The starting design is a 79-residue minibinder that lies along an exposed strand of its target, a DUF3090 domain-containing protein from Propionibacteriaceae. All structures and binding effects described here are computed, and none has been measured.

Target sequence, possibly one domain of the protein: MMLEFDRPDRCVVGTVGQPGNRLFLIQVAQGGQLAAVALEKQQAQLLGVRVAEVLDQLADLGHDVPPEQAPADMGPLDAPVNVDFRAAAIGLAWDSDSQRLVLELFSVEADEYSGENSLLQVRLTPAMAREFSGRAAVIVASGRPACPACGQPLDPGGHICPRANGYRGDLFS

Starting binder sequence: MSKKKLSVFDMIMPDYENGLKVIPIIAPGKIEQPVEEMTKNIDEMIKELEELEKKGEISKKLADLVIKRLKEIKKEINQ

Predicted starting complex, target first:
Amino acid sequence: MMLEFDRPDRCVVGTVGQPGNRLFLIQVAQGGQLAAVALEKQQAQLLGVRVAEVLDQLADLGHDVPPEQAPADMGPLDAPVNVDFRAAAIGLAWDSDSQRLVLELFSVEADEYSGENSLLQVRLTPAMAREFSGRAAVIVASGRPACPACGQPLDPGGHICPRANGYRGDLFS
Amino acid sequence: MSKKKLSVFDMIMPDYENGLKVIPIIAPGKIEQPVEEMTKNIDEMIKELEELEKKGEISKKLADLVIKRLKEIKKEINQ
Repeated sequence: MMLEFDRPDRCVVGTVGQPGNRLFLIQVAQGGQLAAVALEKQQAQLLGVRVAEVLDQLADLGHDVPPEQAPADMGPLDAPVNVDFRAAAIGLAWDSDSQRLVLELFSVEADEYSGENSLLQVRLTPAMAREFSGRAAVIVASGRPACPACGQPLDPGGHICPRANGYRGDLFS
Repeated sequence: MSKKKLSVFDMIMPDYENGLKVIPIIAPGKIEQPVEEMTKNIDEMIKELEELEKKGEISKKLADLVIKRLKEIKKEINQ
């Protein structure tokens, strides 16, 4: 399955769920069509950084790229929020003919019946890519980093890892 | 219909030990480059993906998916 958004109206990082148990999403909207792809917090963080670096290189080469600034769109994800797939790999490229930054999100899970993997392709103007990067940085900063061993949020001073200590203080509901 | 030209910059992959791995195709400061250089970089990325899969750092399914896409891009930039 391939989802193509050549002229999206919106492409943003957002979250759903409760503090300490949030799901990170990239949501894309185009003319009433919505798609959402789940990803790890670290994927969203790294993608935001790499998009900013690509935009800076484009500006250095003389392309019309907005300066880094606070994102204008910090509104909620568009409803309904339905996850189409989980990203296993993320591609980032530049299309010089259309002057758009191309984001590709790949699923490793093939549809058991059709045998086809999922791909979402989004073509962002430099302005939309700047918004994407700026919002991703804010959204990631508002969430705590996840522990690679147990998946629980890390505090700035560390955390008591339930796998290391047998501690039950992190039980939910 | 005009041919789409891409300068593939990065591929962000899972890394079971460290969360994520970035496989850069383009040297810093070279976002736009000749087709021959892009083709060489894509070939090097495919080789790196094959080595990561051999080491068990990524699954065969993920490696095959990304390699298939890179080969499609390589075909597109050479038309």

The binder's first strand pairs with the target through backbone hydrogen bonds: Ser7 with target Trp94, Phe9 and Asp10 with target Leu92, and Ile12 with target Ile90. On one side of this pairing is a helical stretch of the target, where binder Asp10 forms a salt bridge with Arg50 and binder Ile12, Leu20 and Ile31 make packing contacts. On the other side, the binder's second helix rests against target Ala88, Phe106 and Asn117, and binder Arg69 forms a salt bridge with target Glu104.

Each variant is made from the template, meaning the best design so far, and is compared with it.

## Variant 1: L6Y

L6Y has no appreciable predicted effect on binding to the target. Binder Leu6, at the start of the first strand, lies against target Ala93 and Asp95. Tyrosine keeps those contacts and also reaches target Val102. There appears to be room for an aromatic ring here, but the extra reach brings no clear advantage, and the starting design remains the template.

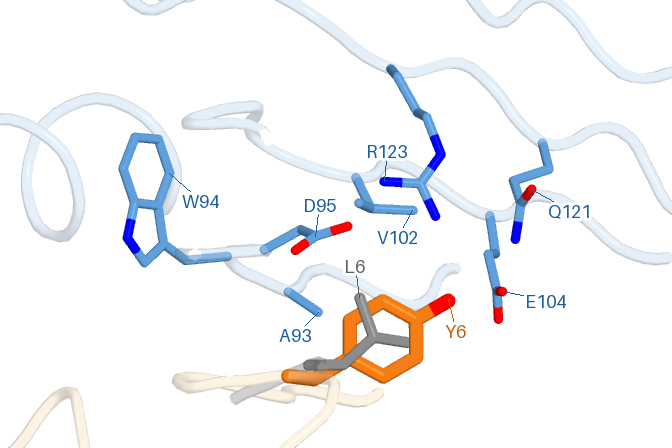
L6Y near target Ala93, Asp95 and Val102, with the old side chain in gray, the new one in orange and target residues in blue. Only one of the repeated predictions is pictured each time, with dashes for its possible hydrogen bonds; a bond that most other predictions lack is treated as absent in the text.

## Variant 2: I12N

If the binder takes on I12N, its engagement with the target is predicted to be impaired. Binder Ile12 bonds through its backbone to target Ile90 while its side chain sits against target Leu46 and Leu47. The asparagine variant cannot be placed reliably on the target, so its contacts are unknown. A polar amide is probably a poor partner for these leucines, which offer it nothing to replace hydrogen bonds with water. Ile12 stays.

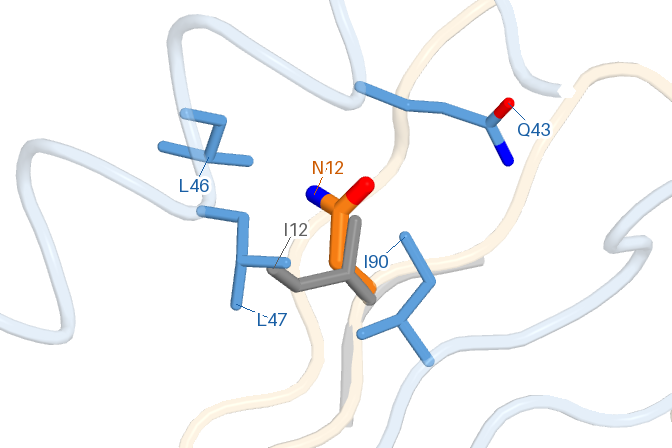
I12N with target Gln43, Leu46, Leu47 and Ile90.

## Variant 3: K5Q

With K5Q, predicted binding holds steady versus the template. Binder Lys5, in the loop leading into the first strand, makes a backbone hydrogen bond with target Ser96, and glutamine makes the same bond. That interaction does not need the side chain's positive charge, which may be why removing it matters so little. The edit is not carried forward.

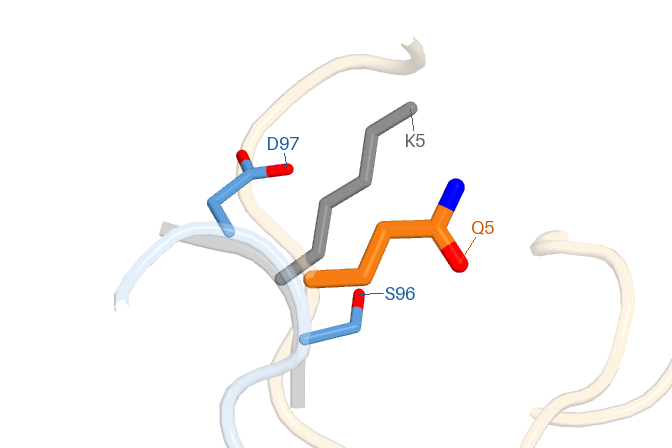
K5Q beside target Ser96 and Asp97.

## Variant 4: F9L

F9L is predicted to be favorable for binding to the target. Binder Phe9, midway along the first strand, engages target Leu92 through the backbone. Leucine keeps this pairing and adds packing against target Val54, Leu92 and Ala93. Elsewhere, binder Lys5 gains a backbone hydrogen bond to target Ser96, while binder Ile31 loses contact with Val54.

The smaller, branched side chain seems to settle between the target's helix and strand better than a flat, rigid ring does. F9L enters the template.

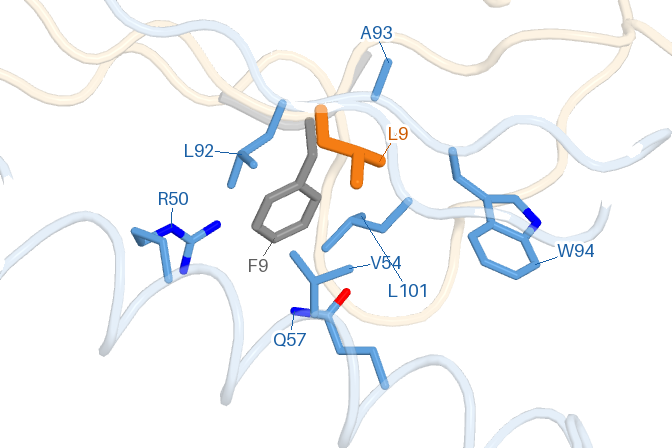
F9L among target Arg50, Val54, Leu92, Ala93 and Trp94.

## Variant 5: P14A

If the binder takes on P14A, its engagement with the target is expected to be greatly enhanced. Binder Pro14, at the far end of the first strand, only grazes target Ala88. Alanine forms a backbone hydrogen bond with that residue and rests against target Gln43. Proline has no amide hydrogen to donate and restricts the backbone's shape, so replacing it plausibly lets the strand pairing run further.

Other contacts shift too. Binder Ile12 gains packing and a backbone hydrogen bond with target Gln43, and binder Leu6 reaches target Val102, while binder Leu20 leaves target Gln42, Gln43 and Leu46. The template now carries F9L/P14A.

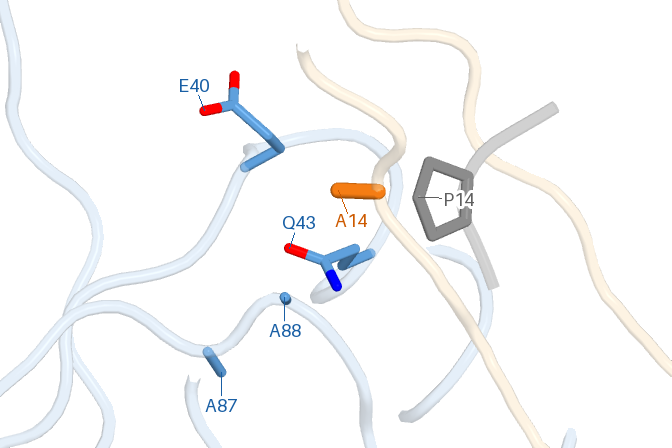
P14A with target Glu40, Gln43, Ala87 and Ala88.

## Variant 6: I31K

With I31K, predicted binding deteriorates sharply versus the template. In the current template's model, binder Ile31 extends from a loop to touch target Val54, Gln57, Leu58 and Trp94, a largely nonpolar patch. The lysine variant yields no dependable bound structure. The cost of burying a charge in that patch is a likely explanation, though there are no new contacts to confirm it. Ile31 is retained.

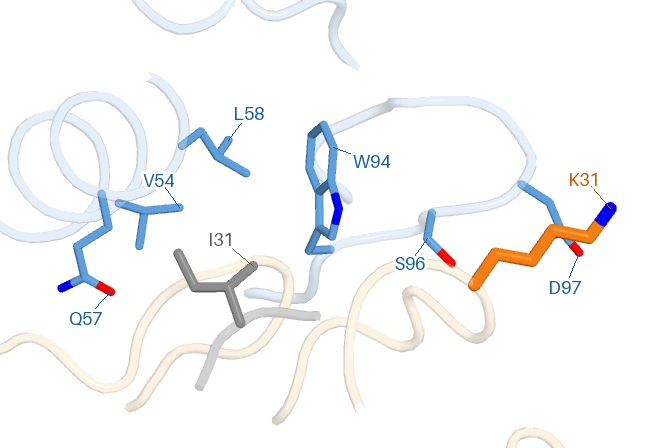
I31K, laid onto the template's pose, near target Val54, Gln57, Leu58 and Trp94.

## Variant 7: I31Y

I31Y is computed to be unfavorable for binding to the target. Like isoleucine, tyrosine at this loop position contacts target Val54, Gln57 and Leu58, but it trades Trp94 for Leu61. Binder Leu6 also loses its contact with target Val102.

Taken with the lysine result, this suggests that the patch prefers a compact nonpolar side chain that can tuck in toward Trp94. The template is unchanged.

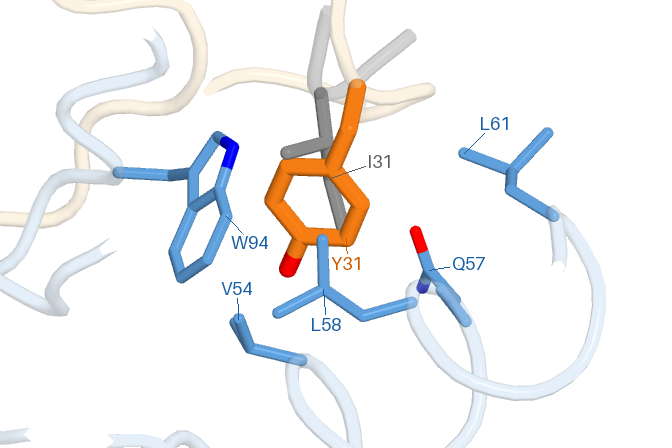
I31Y with target Val54, Gln57, Leu58, Leu61 and Trp94.

## Variant 8: L20M

If the binder takes on L20M, its engagement with the target is predicted to be preserved. Binder loop residue Leu20 now lies against target Glu40, and methionine does the same, with neither offering a partner for the charge. Farther away, binder Lys4 gains a salt bridge with target Glu4, and binder Lys5 loses its backbone pairing with target Ser96. These shifts may offset each other. The template keeps Leu20.

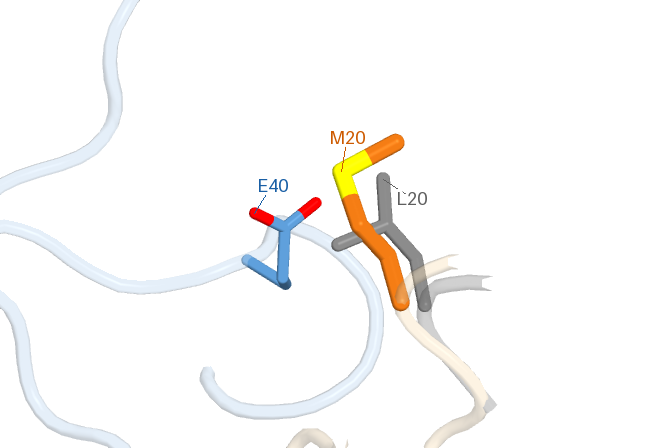
L20M beside target Glu40.

## Variant 9: L6I

With L6I, modelled binding stays level with the template. Binder Leu6 touches target Ala93, Asp95 and Val102, whereas isoleucine, which branches closer to the backbone, touches only Asp95. Since neither tyrosine's added contact nor isoleucine's reduced reach moves the outcome, the exact packing at this position appears to count for little. Leu6 stays.

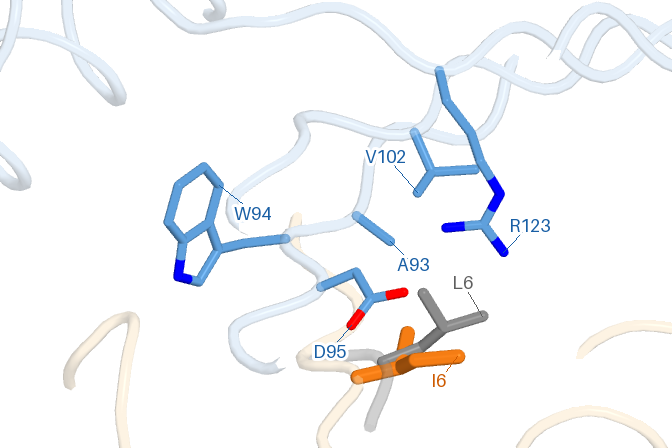
L6I near target Ala93, Asp95 and Val102.

## Variant 10: V22Y

V22Y has an unfavorable predicted effect on binding to the target. Binder Val22, in the second strand, sits against target Gln42 and Gln43. Tyrosine keeps those contacts and extends to target Glu40, but the backbone hydrogen bond from binder Ile12 to target Gln43 disappears. The bulky ring may disturb the arrangement around Gln43 at a cost greater than its added surface repays. The edit is dropped.

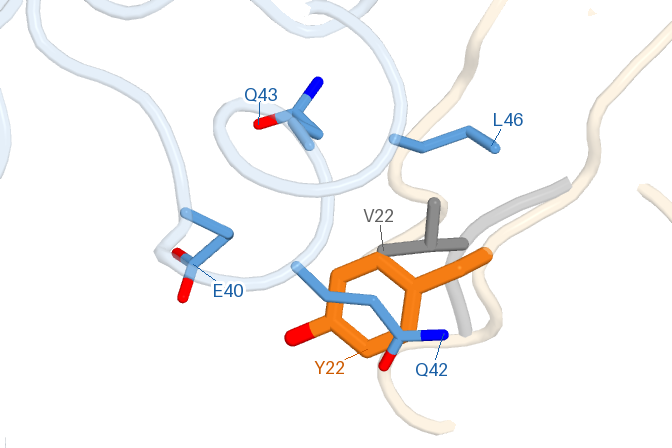
V22Y with target Glu40, Gln42, Gln43 and Leu46.

## Variant 11: L9D

If the binder takes on L9D, its engagement with the target is expected to weaken. Aspartate keeps the backbone pairing of binder Leu9 and its contacts with target Val54 and Leu92. It loses target Ala93 and forms a salt bridge with target Arg50. Elsewhere, binder Ile31 gains a backbone hydrogen bond to target Gln57, while binder Lys5 and Met11 come away from target Asp97 and Phe106, respectively.

The new polar interactions probably do not pay for stripping water from a carboxylate in such nonpolar surroundings. Leucine, favored over both phenylalanine and aspartate here, remains in the template.

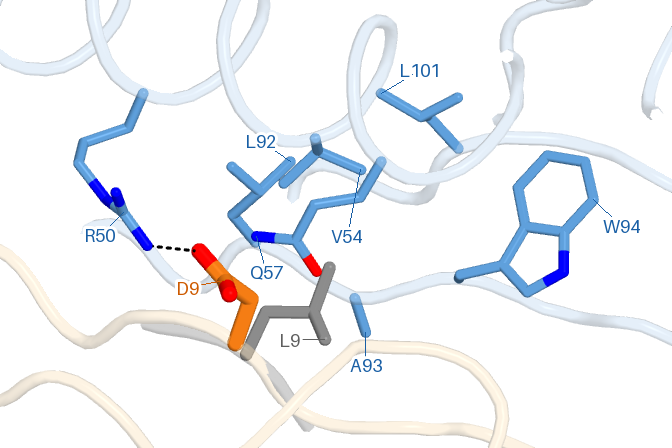
L9D among target Arg50, Val54, Leu92 and Ala93.

## Variant 12: M13P

With M13P, predicted binding holds steady versus the template. Binder Met13, in the first strand, rests on target Ala89, while proline only brushes target Gln43, Ala88 and Ala89.

The contrast with position 14 may reflect the way strand residues alternate. Binder residues 12 and 14 direct their backbone groups toward the target, so the pairing should not need the amide hydrogen of residue 13. The template keeps Met13.

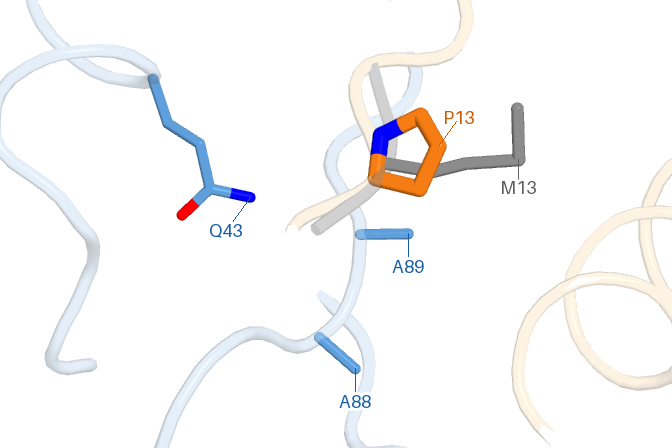
M13P near target Gln43, Ala88 and Ala89.

## Variant 13: K5M

K5M has essentially no computed effect on binding to the target. Like binder Lys5, methionine pairs with the backbone of target Ser96 and lies against target Asp97. Binder Leu6 loses target Val102 and binder Met11 loses target Phe106, with no evident penalty. As with glutamine, the result suggests that this loop position does not depend on its charge. Lys5 is retained.

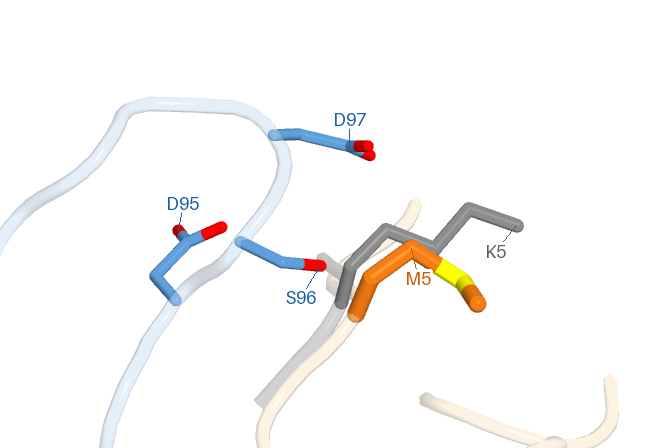
K5M with target Asp95, Ser96 and Asp97.

## Variant 14: S7Q

If the binder takes on S7Q, its engagement with the target is predicted to be enhanced. Serine and glutamine at this first-strand position make the same backbone pairing with target Trp94, and the only addition is packing between binder Asp10 and target Leu92. The contacts do not readily explain the gain, although a subtle change in how the strand sits could contribute. S7Q joins the template.

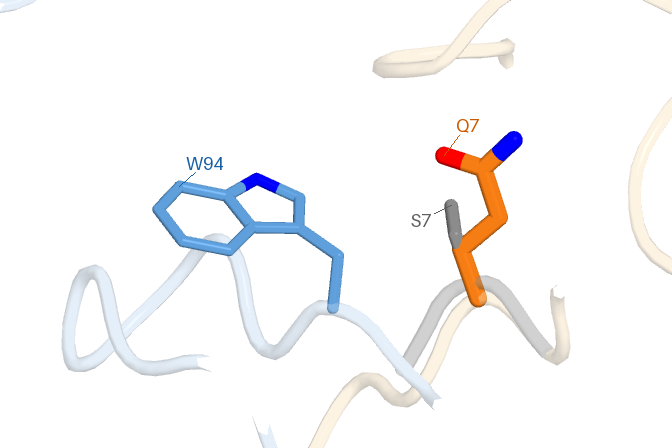
S7Q beside target Trp94.

## Variant 15: L62V

With L62V, modelled binding is about the same as the template's. Binder Leu62, in the second helix, rests against target Ala88, which the shorter valine scarcely reaches. A close approach between the positive charges of binder Lys4 and target Arg123 also disappears. The lost packing may be minor, or it may be balanced by reduced repulsion. Leu62 stays.

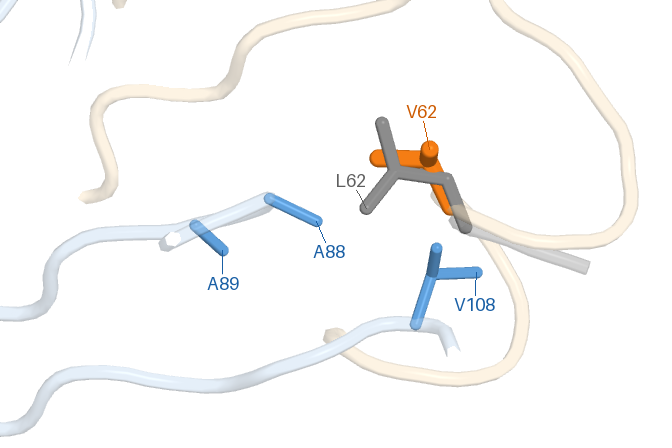
L62V near target Ala88, Ala89 and Val108.

## The resulting design

The best design overall carries S7Q/F9L/P14A, and its predicted binding is far better than that of the starting design.

Final binder sequence: MSKKKLQVLDMIMADYENGLKVIPIIAPGKIEQPVEEMTKNIDEMIKELEELEKKGEISKKLADLVIKRLKEIKKEINQ

Its interface is modelled with confidence. The first strand pairs with the target from Trp94 to Ala88, flanked by the second strand and loops on one side and the second helix on the other.

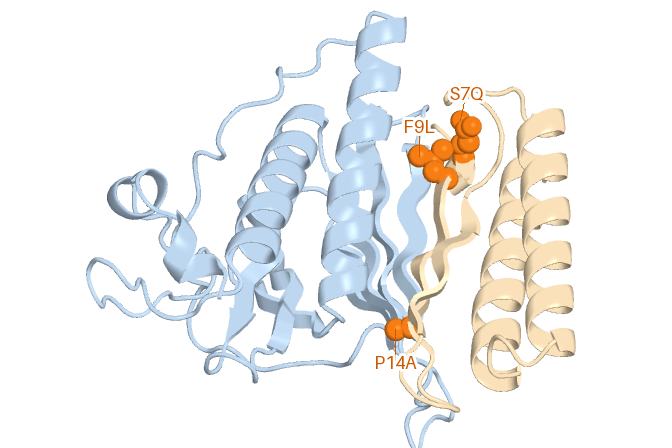
The whole final complex, with the target in pale blue, the binder in pale orange and the S7Q/F9L/P14A side chains as orange spheres.

## What this target wants from a binder

The predictions favor a continuous strand pairing, with binder positions 7, 9, 10, 12 and 14 bonding to the backbone of target Trp94, Leu92, Ile90 and Ala88. Alanine is much preferred to proline at 14, probably because it can extend that pairing. Glutamine is preferred to serine at 7, for reasons that remain unclear.

They also favor medium-sized aliphatic side chains facing the target's helix and the adjoining strand: binder Leu9 by target Val54 and Leu92, binder Ile12 by target Leu46 and Leu47, and binder Ile31 by target Leu58 and Trp94. The salt bridges from binder Asp10 to target Arg50 and from binder Arg69 to target Glu104 appear in both the starting and final models, but no variant tests their worth. Binder positions 5, 6, 13, 20 and 62 tolerate the edits tried.

On the binder, the predictions argue against charge at 9 or 31, a polar side chain such as asparagine at 12, aromatic bulk at 9, 22 or 31, and proline where the backbone has to donate a hydrogen bond to the target.